The target is a SWIM-type domain-containing protein from the aphid Macrosiphum euphorbiae, possibly just one domain of it: MDRISLADIYTFCSATPNTRNMVEGENILNSGHLINCGYISKDLKEINILGMCLQTSAIRDKPHNITGSLQLNENGLKVTKISCTCKAGNSQKCKHIVSTLLYLNRNGISSLEPISQTDLKCSWSGHYLDEVKI

The binder is a nanobody (VHH), starting from this sequence: EVQLVESGGGLVQPGGSLRLSCAASGFTVRTSSMGWFRQAPGQEREFVAWIWGRSGTAYYSDSAKGRFTISRDNAKNTVYLQMNSLKPEDTGVYFCAKAVYDASKGENYLSWGQGTQVTVSS

Co-folded model of the target and the binder:
Amino acid sequence: MDRISLADIYTFCSATPNTRNMVEGENILNSGHLINCGYISKDLKEINILGMCLQTSAIRDKPHNITGSLQLNENGLKVTKISCTCKAGNSQKCKHIVSTLLYLNRNGISSLEPISQTDLKCSWSGHYLDEVKI
Amino acid sequence: EVQLVESGGGLVQPGGSLRLSCAASGFTVRTSSMGWFRQAPGQEREFVAWIWGRSGTAYYSDSAKGRFTISRDNAKNTVYLQMNSLKPEDTGVYFCAKAVYDASKGENYLSWGQGTQVTVSS
Repeated sequence: MDRISLADIYTFCSATPNTRNMVEGENILNSGHLINCGYISKDLKEINILGMCLQTSAIRDKPHNITGSLQLNENGLKVTKISCTCKAGNSQKCKHIVSTLLYLNRNGISSLEPISQTDLKCSWSGHYLDEVKI
Repeated sequence: EVQLVESGGGLVQPGGSLRLSCAASGFTVRTSSMGWFRQAPGQEREFVAWIWGRSGTAYYSDSAKGRFTISRDNAKNTVYLQMNSLKPEDTGVYFCAKAVYDASKGENYLSWGQGTQVTVSS
């Protein structure tokens, strides 16, 4: 419904509660290293999310970006795809992806806020479109 | 342009308190994900505290929990770190940071302030 279930996370990540990615993903979430999670677009059946996770070994470097799509159906919220910019890449099983999915399990998609364009500007910057659709 | 200016650092005795400020310009702190990091000499920069977007949910490192509080004053467009029960291990340069979304690349990055020195010693 509003939350991805733990069972769906385990299935999606090919994991159990004790698998290294699950343990490390939970540690990332509990330590606050998932520093942003919001949506780029949202409608009645689909939400596209963007997460931001600190690099534990190089905190000054660019954080890892997590991008994903989830769909709402009658049986709940399902991940359709998700990827991370870390070395594990598009495995869909890295600890940063796990931390993002655990965040959605704990808080639900209703807690997400739109990812806003901040001060990034171009020659046309005075004409922002708030985002495309929800 | 995003700008972050930290202040409020100084010398304090163990057990003392300091309040750090991060004055922001070019954006509104009310809707921003922002926080504090610190770096001791010879050490890597480490996470201290973070406050999420409009919700204002706060997260803390293990070393900060129970002693530090992040907050923001939307009228002054400023984020604070209240640091109580300070220890020598808290010594370092404290940096304010903000998550920034680059729409042209479709990705987030951190914008950093210059830092403010905190020294805890007798």

The target's site combines strand residues, including I35, N36, L50, M52 and N65, with loop residues such as G32, E113 and D119 and helical residues such as Y103 and I115. Numbering runs sequentially along each chain and follows no antibody scheme.

None of these binders has been made or tested, so all structures and binding effects are predictions. Each candidate adds one or more swaps to the incumbent, the best design so far, and is compared with it.

## Candidate 1: V100L/G106H

In the binder's CDR3, V100 grazes target D119 and G106 grazes target L50. What do larger side chains do here?

Result: Predicted affinity falls, and the start remains the incumbent. L100 rests against target T118, but H106 finds no stable partner. Binder S55 also loses its backbone hydrogen bond to target E113, which may contribute.

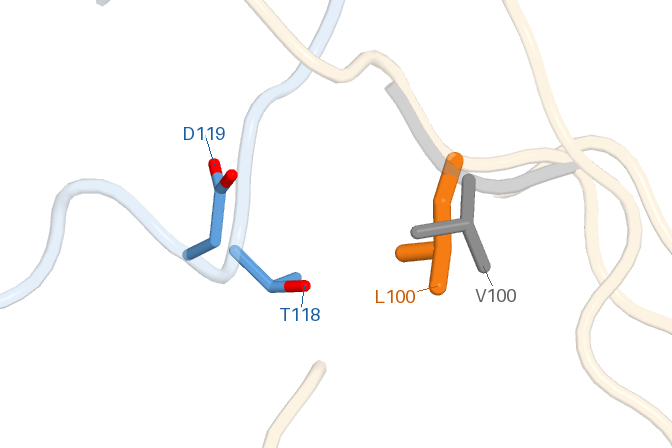
V100L near target T118 and D119, with the old side chain gray, the new one orange and target residues blue. Here and below, any dashes link polar atoms that lie close in one sampled model; the text goes by what most predictions agree on, which may be fewer bonds.

## Candidate 2: Y59L

Y59 in CDR2 lies against target G32. How does leucine compare?

Result: The swap is predicted to be deleterious. No reliable pose emerges, so contacts cannot explain the outcome, though a flat ring may suit the exposed backbone of a glycine.

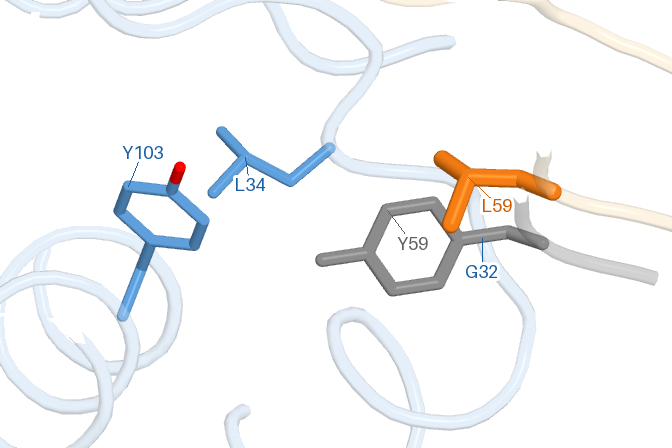
Y59L with target G32, L34 and Y103.

## Candidate 3: N108L

N108 in CDR3 touches target L50 and M52, and its backbone hydrogen-bonds to target N65. What follows from a similarly sized nonpolar residue?

Result: Predicted affinity rises, making this the incumbent. L108 keeps those contacts and adds target G51 and I115. Leucine probably suits this hydrophobic patch better than an amide, which is costly to bury.

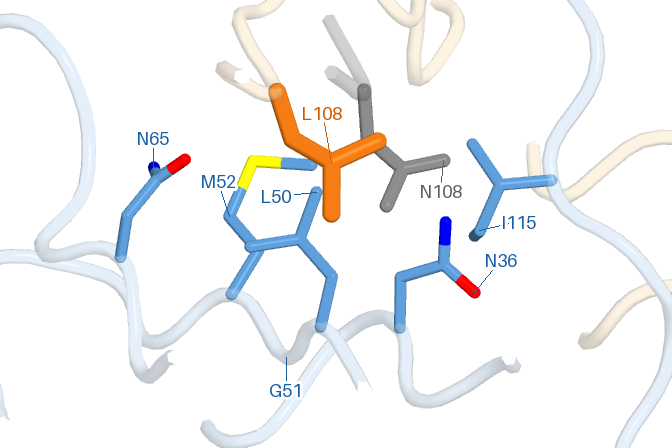
N108L among target L50, G51, M52, N65 and I115.

## Candidate 4: R30N/D102I/L108N

R30 in CDR1 forms a salt bridge with target D130, D102 in CDR3 has no lasting contact, and binder L108 occupies the hydrophobic patch. What if all three change?

Result: The combination is expected to reduce affinity. The pose shifts, the salt bridge disappears and I102 meets target L129. N108 gains a hydrogen bond to target N65 but loses G51 and I115, a likely cost given candidate 3.

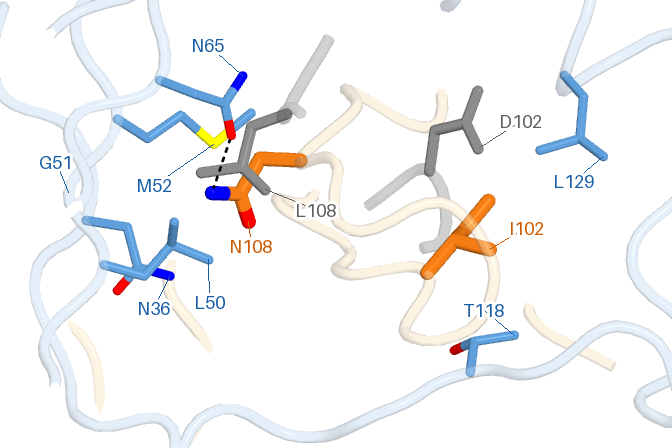
L108N and D102I with target L50, M52, N65 and L129.

## Candidate 5: R30I/R54N/Y101T

Binder R30 pairs with target D130, R54 in CDR2 contacts target E113, and Y101 in CDR3 leans on target L50 and I115. How do smaller, uncharged replacements fare?

Result: Predicted affinity falls. In a shifted pose, I30 has no regular partner, N54 still contacts target E113, and T101 retains only target I115. Removing two positive charges near acidic residues may matter, but no swap is isolated.

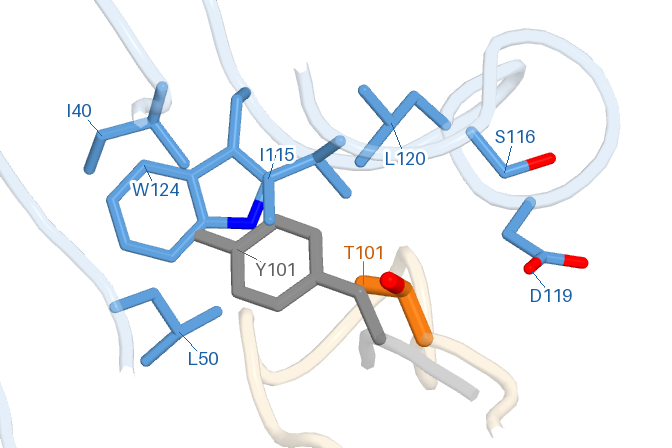
Y101T with target L50, I115 and their neighbors.

## Candidate 6: R30N/D102I

Binder R30, paired with target D130, and the unengaged binder D102 change as in candidate 4. What happens with L108 retained?

Result: The pair is predicted to be neutral, and the incumbent stays. Again the pose shifts, the salt bridge goes and I102 reaches target L129. This points to L108N as the liability in candidate 4.

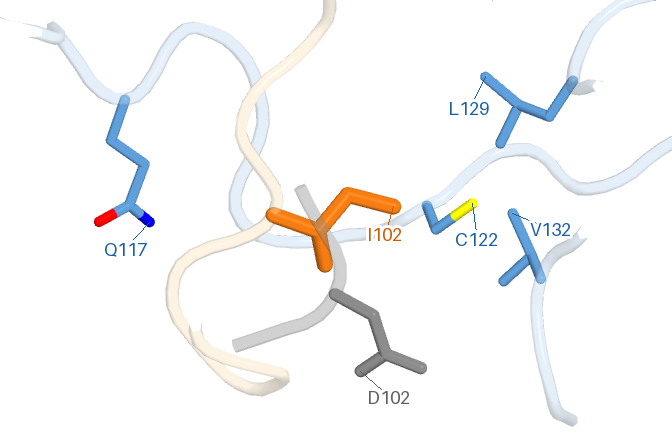
D102I near target Q117, C122, L129 and V132.

## Candidate 7: S33N/G53K

In the incumbent, S33 of CDR1 only brushes target I35 and N36, as G53 of CDR2 does target E113. What do longer polar side chains bring?

Result: Predicted affinity rises sharply, and both swaps join N108L in the incumbent. N33 hydrogen-bonds to target N36 and the I35 backbone, while K53 forms a salt bridge with target E113. The extra reach plausibly helps, though this comparison cannot divide the credit.

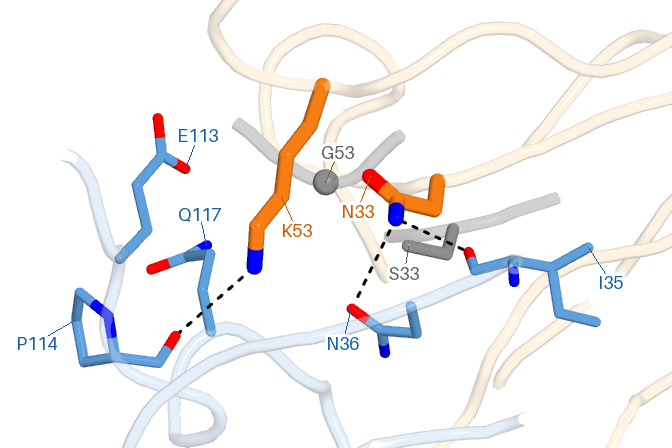
S33N and G53K with target I35, N36 and E113.

## Candidate 8: W50V/W52Y/Y101F

In CDR2, W50 covers target I35 and hydrogen-bonds to its backbone, while W52 spans target I35, N36, C37 and Y103. Binder Y101 touches target L50 and I115. What does trimming all three do?

Result: This is predicted to be strongly deleterious. V50 and Y52 both leave target I35 for G32, and Y52 bonds to the target L34 backbone. Binder N33 loses its bond to target N36. F101 keeps its contacts, so the missing tryptophans are the likelier cause.

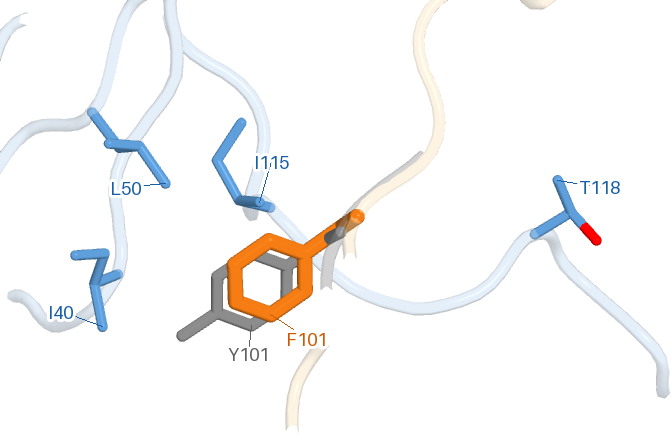
Y101F with target I40, L50, I115 and T118.

## Candidate 9: Y109V/L110F

In CDR3, Y109 skims target M52, and L110 nestles against target I35, M52 and P63. What if the aromatic ring moves one position along?

Result: The swaps are expected to reduce affinity. V109 remains peripheral, and F110 keeps leucine's partners while adding target L54. Binder W52 and L108 lose target C37 and N36 respectively, so the bulkier ring may disturb nearby packing, although either swap could be responsible.

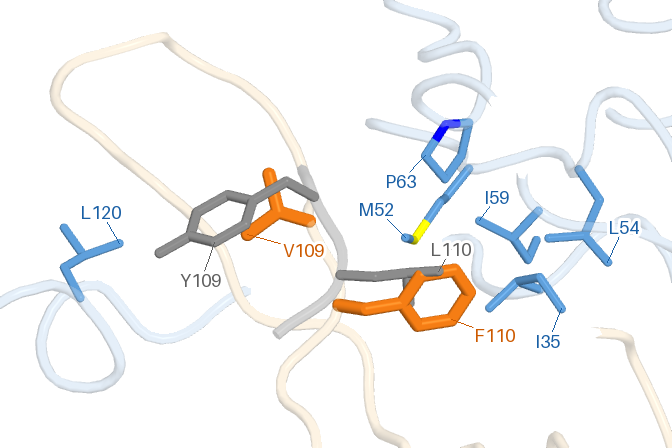
L110F and Y109V with target I35, M52, L54 and P63.

## Candidate 10: W50A

Binder W50 offers target I35 both a nonpolar surface and a hydrogen bond. How does a methyl group compare?

Result: Predicted affinity falls steeply. A50 makes only glancing contact with target G32, and binder L110 also loses target I35. The indole probably matters because it combines broad packing with an NH donor.

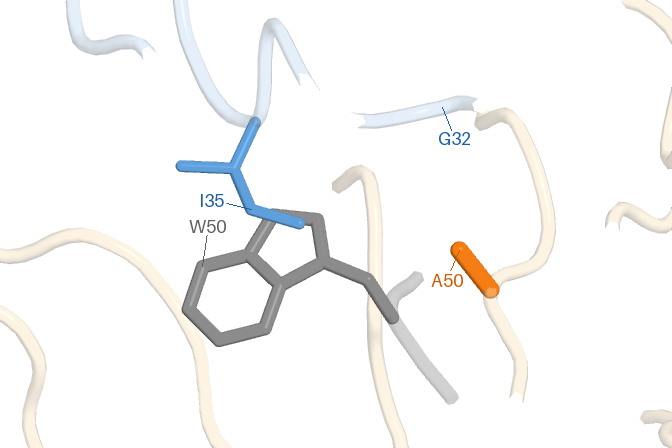
W50A beside target G32 and I35.

## Candidate 11: W52Y

Binder W52 lies across target I35, N36, C37 and Y103. What does tyrosine do as the only swap?

Result: It is predicted to be deleterious. Y52 keeps target I35 and Y103 and bonds to the L34 backbone, but gives up N36 and C37. The hydrogen bond apparently cannot replace the larger ring's coverage.

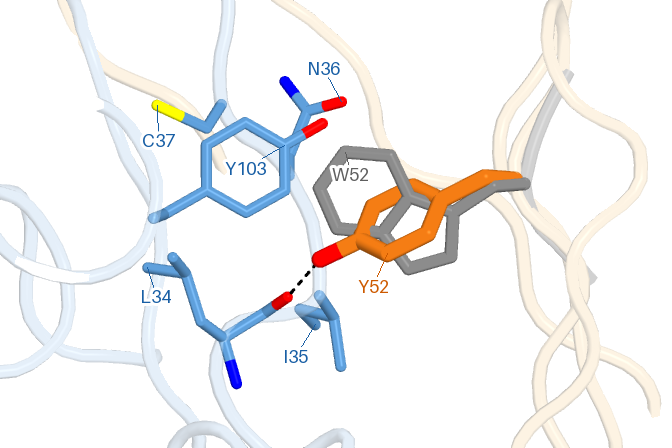
W52Y with target L34, I35, N36, C37 and Y103.

## Candidate 12: W52M/R54N/Y59S

Binder W52 covers the patch around target I35. Binder R54 bonds to the target S111 backbone and pairs with E113, while binder Y59 meets target S31 and G32. How does this reshaped CDR2 fare?

Result: It is expected to reduce affinity greatly. The pose shifts, M52 holds only target I35, N54 trades the salt bridge for a hydrogen bond, and S59 scarcely reaches target G32. Lost aromatic surface is a plausible contributor.

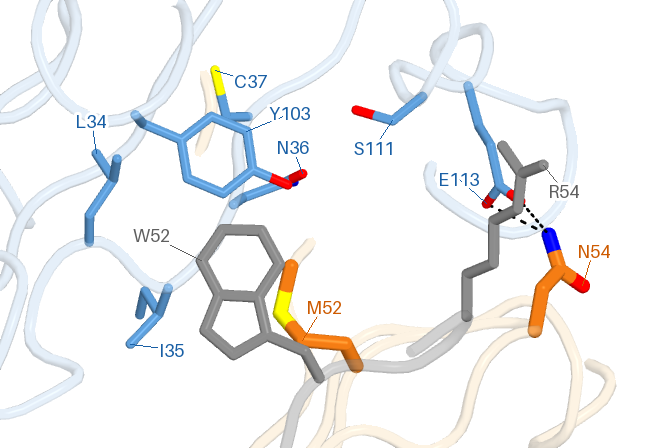
W52M and R54N with target I35, Y103, S111 and E113.

## Candidate 13: W52H/L108Y

Binder W52 spans target I35 to C37 and Y103, while binder L108 touches target N36, L50, G51, M52 and I115. What if the first shrinks and the second grows?

Result: Predicted affinity falls by a wide margin. H52 hardly meets target I35. Y108 hydrogen-bonds to target N36 and D119 but loses G51 and I115. Both swaps sacrifice nonpolar packing, which the new polar contacts seemingly cannot offset.

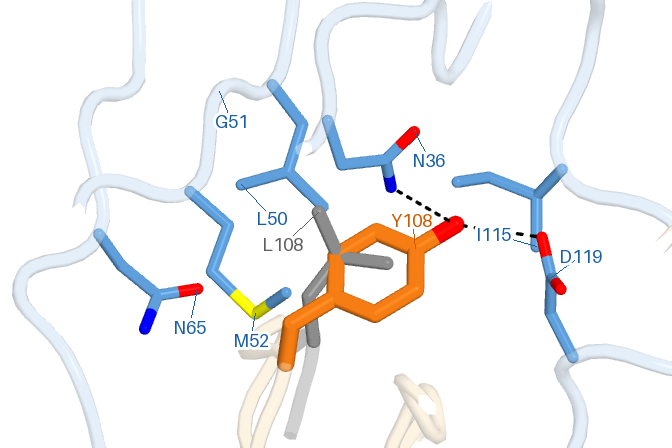
L108Y with target N36, L50, M52, I115 and D119.

## Candidate 14: F27I/A99P/Y109S

F27 in CDR1 has no consistent target contact. In CDR3, A99 touches target N36 and Y109 grazes target M52. What do these swaps do together?

Result: They are predicted to be beneficial, and all three enter the incumbent. P99 adds target M52, I27 stays unengaged and S109 remains marginal. Binder R30 gains target Q117 and a backbone hydrogen bond to D119. Proline may fill space and stiffen the loop, but its share is not isolated.

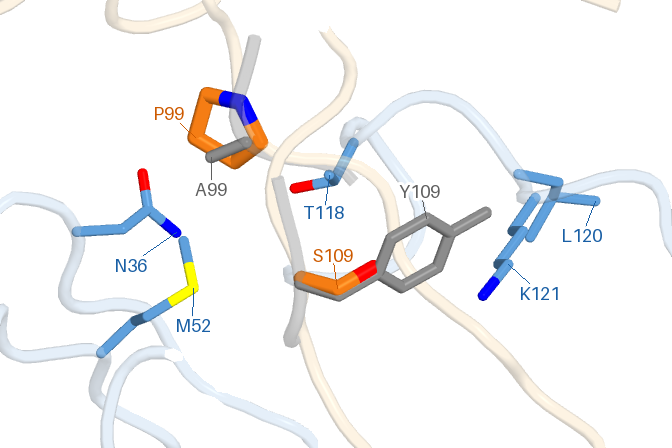
A99P and Y109S with target N36, M52 and K121.

## Candidate 15: N33T/D102E

Binder N33 hydrogen-bonds to target I35 and N36, and binder D102 now rests against target K121. What comes of swaps that preserve polarity and charge?

Result: Predicted affinity falls sharply. T33 makes neither hydrogen bond, and E102 has no stable partner. Threonine probably lacks the amide's reach, though D102E could contribute.

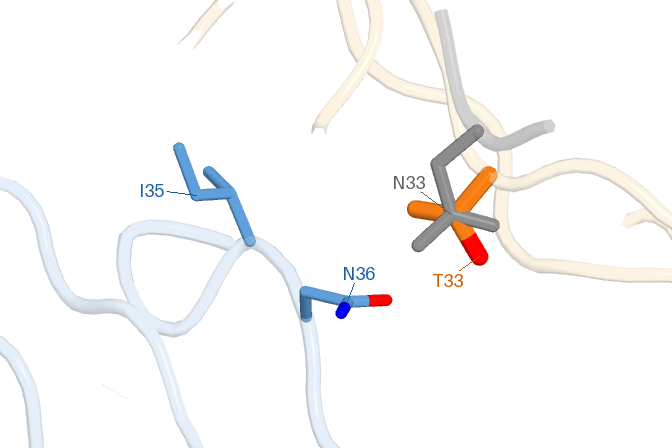
N33T beside target I35 and N36.

## Candidate 16: D102S

Binder D102 places an acid beside target K121. What happens without that charge?

Result: Predicted affinity is essentially unchanged, so the incumbent stays. S102 only brushes target K121, suggesting that this contact contributes little.

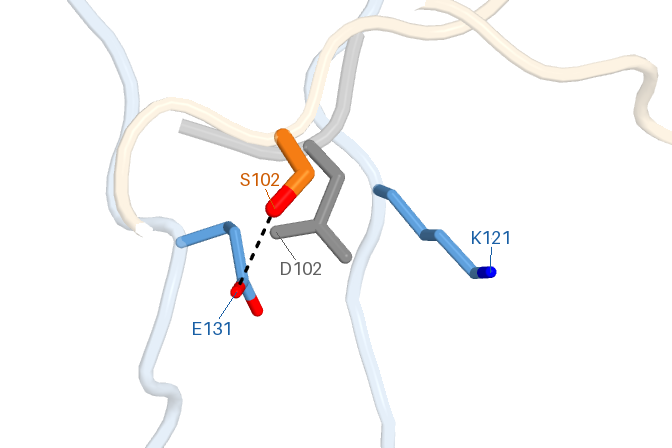
D102S with target K121 and E131.

## Candidate 17: N33S

Binder N33 bridges target N36 and the I35 backbone. How does the starting serine do in this background?

Result: The swap is expected to reduce affinity substantially. S33 keeps the bond to target I35 but not to N36, and binder R30 loses target Q117 and its bond to D119. An amide able to engage both partners appears important, which also fits candidates 7 and 15.

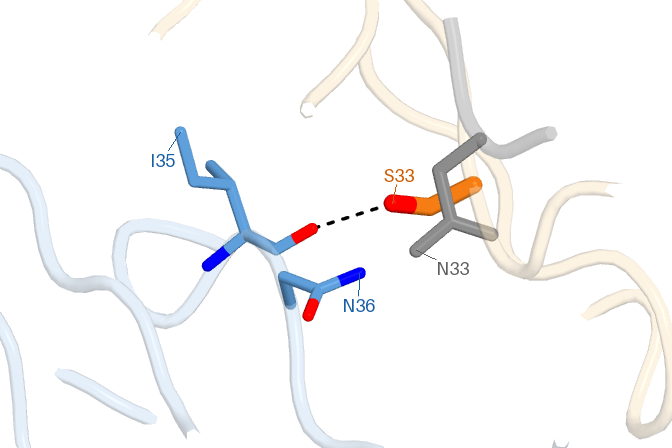
N33S beside target I35 and N36.

## Candidate 18: K53N/Y101A

Binder K53 forms a salt bridge with target E113. Binder Y101 touches target L50, I115 and T118 and makes backbone hydrogen bonds with D119 and K121. What does shortening both do?

Result: The pair is predicted to be neutral and is not carried forward. N53 hydrogen-bonds to target E113, while A101 just skims target I115 and T118. Binder R54 gains contacts with target L112 and E113, which may compensate.

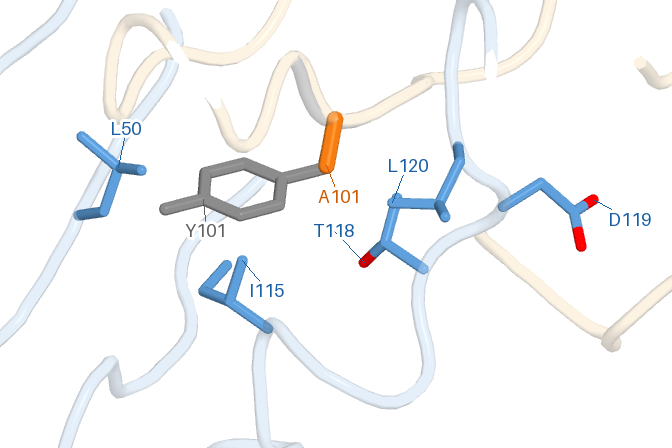
Y101A with target L50, I115, T118 and D119.

## What the target wants

The best design overall is candidate 14, carrying F27I/S33N/G53K/A99P/N108L/Y109S. Its interface is confidently modelled, and its predicted affinity is far above that of the start.

Final sequence: EVQLVESGGGLVQPGGSLRLSCAASGITVRTSNMGWFRQAPGQEREFVAWIWKRSGTAYYSDSAKGRFTISRDNAKNTVYLQMNSLKPEDTGVYFCAKPVYDASKGELSLSWGQGTQVTVSS

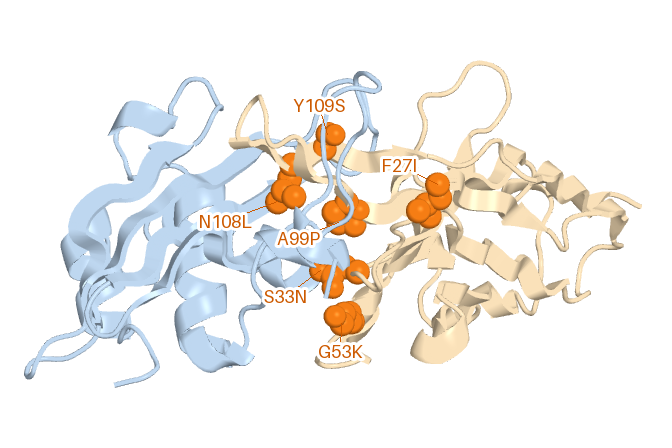
The final complex, with the target pale blue, the binder pale orange and side chains that differ from the start as orange spheres.

The predictions favor a binder that grips target I35 and N36, with asparagine at binder position 33 for hydrogen bonding and tryptophans at 50 and 52 for broad packing. They also favor leucine at binder 108, against target L50, M52 and I115, and tyrosine over leucine at binder 59, beside target G32.

Support for binder K53, R54, P99 and L110 is less direct, because these positions change only in combinations. Binder 102 tolerates serine, and K53 and Y101 can be replaced together at little predicted cost.

The swaps to avoid are those that shrink either tryptophan, put serine or threonine at 33, or return a polar amide to 108. In these models, new contacts elsewhere do not make up for such losses.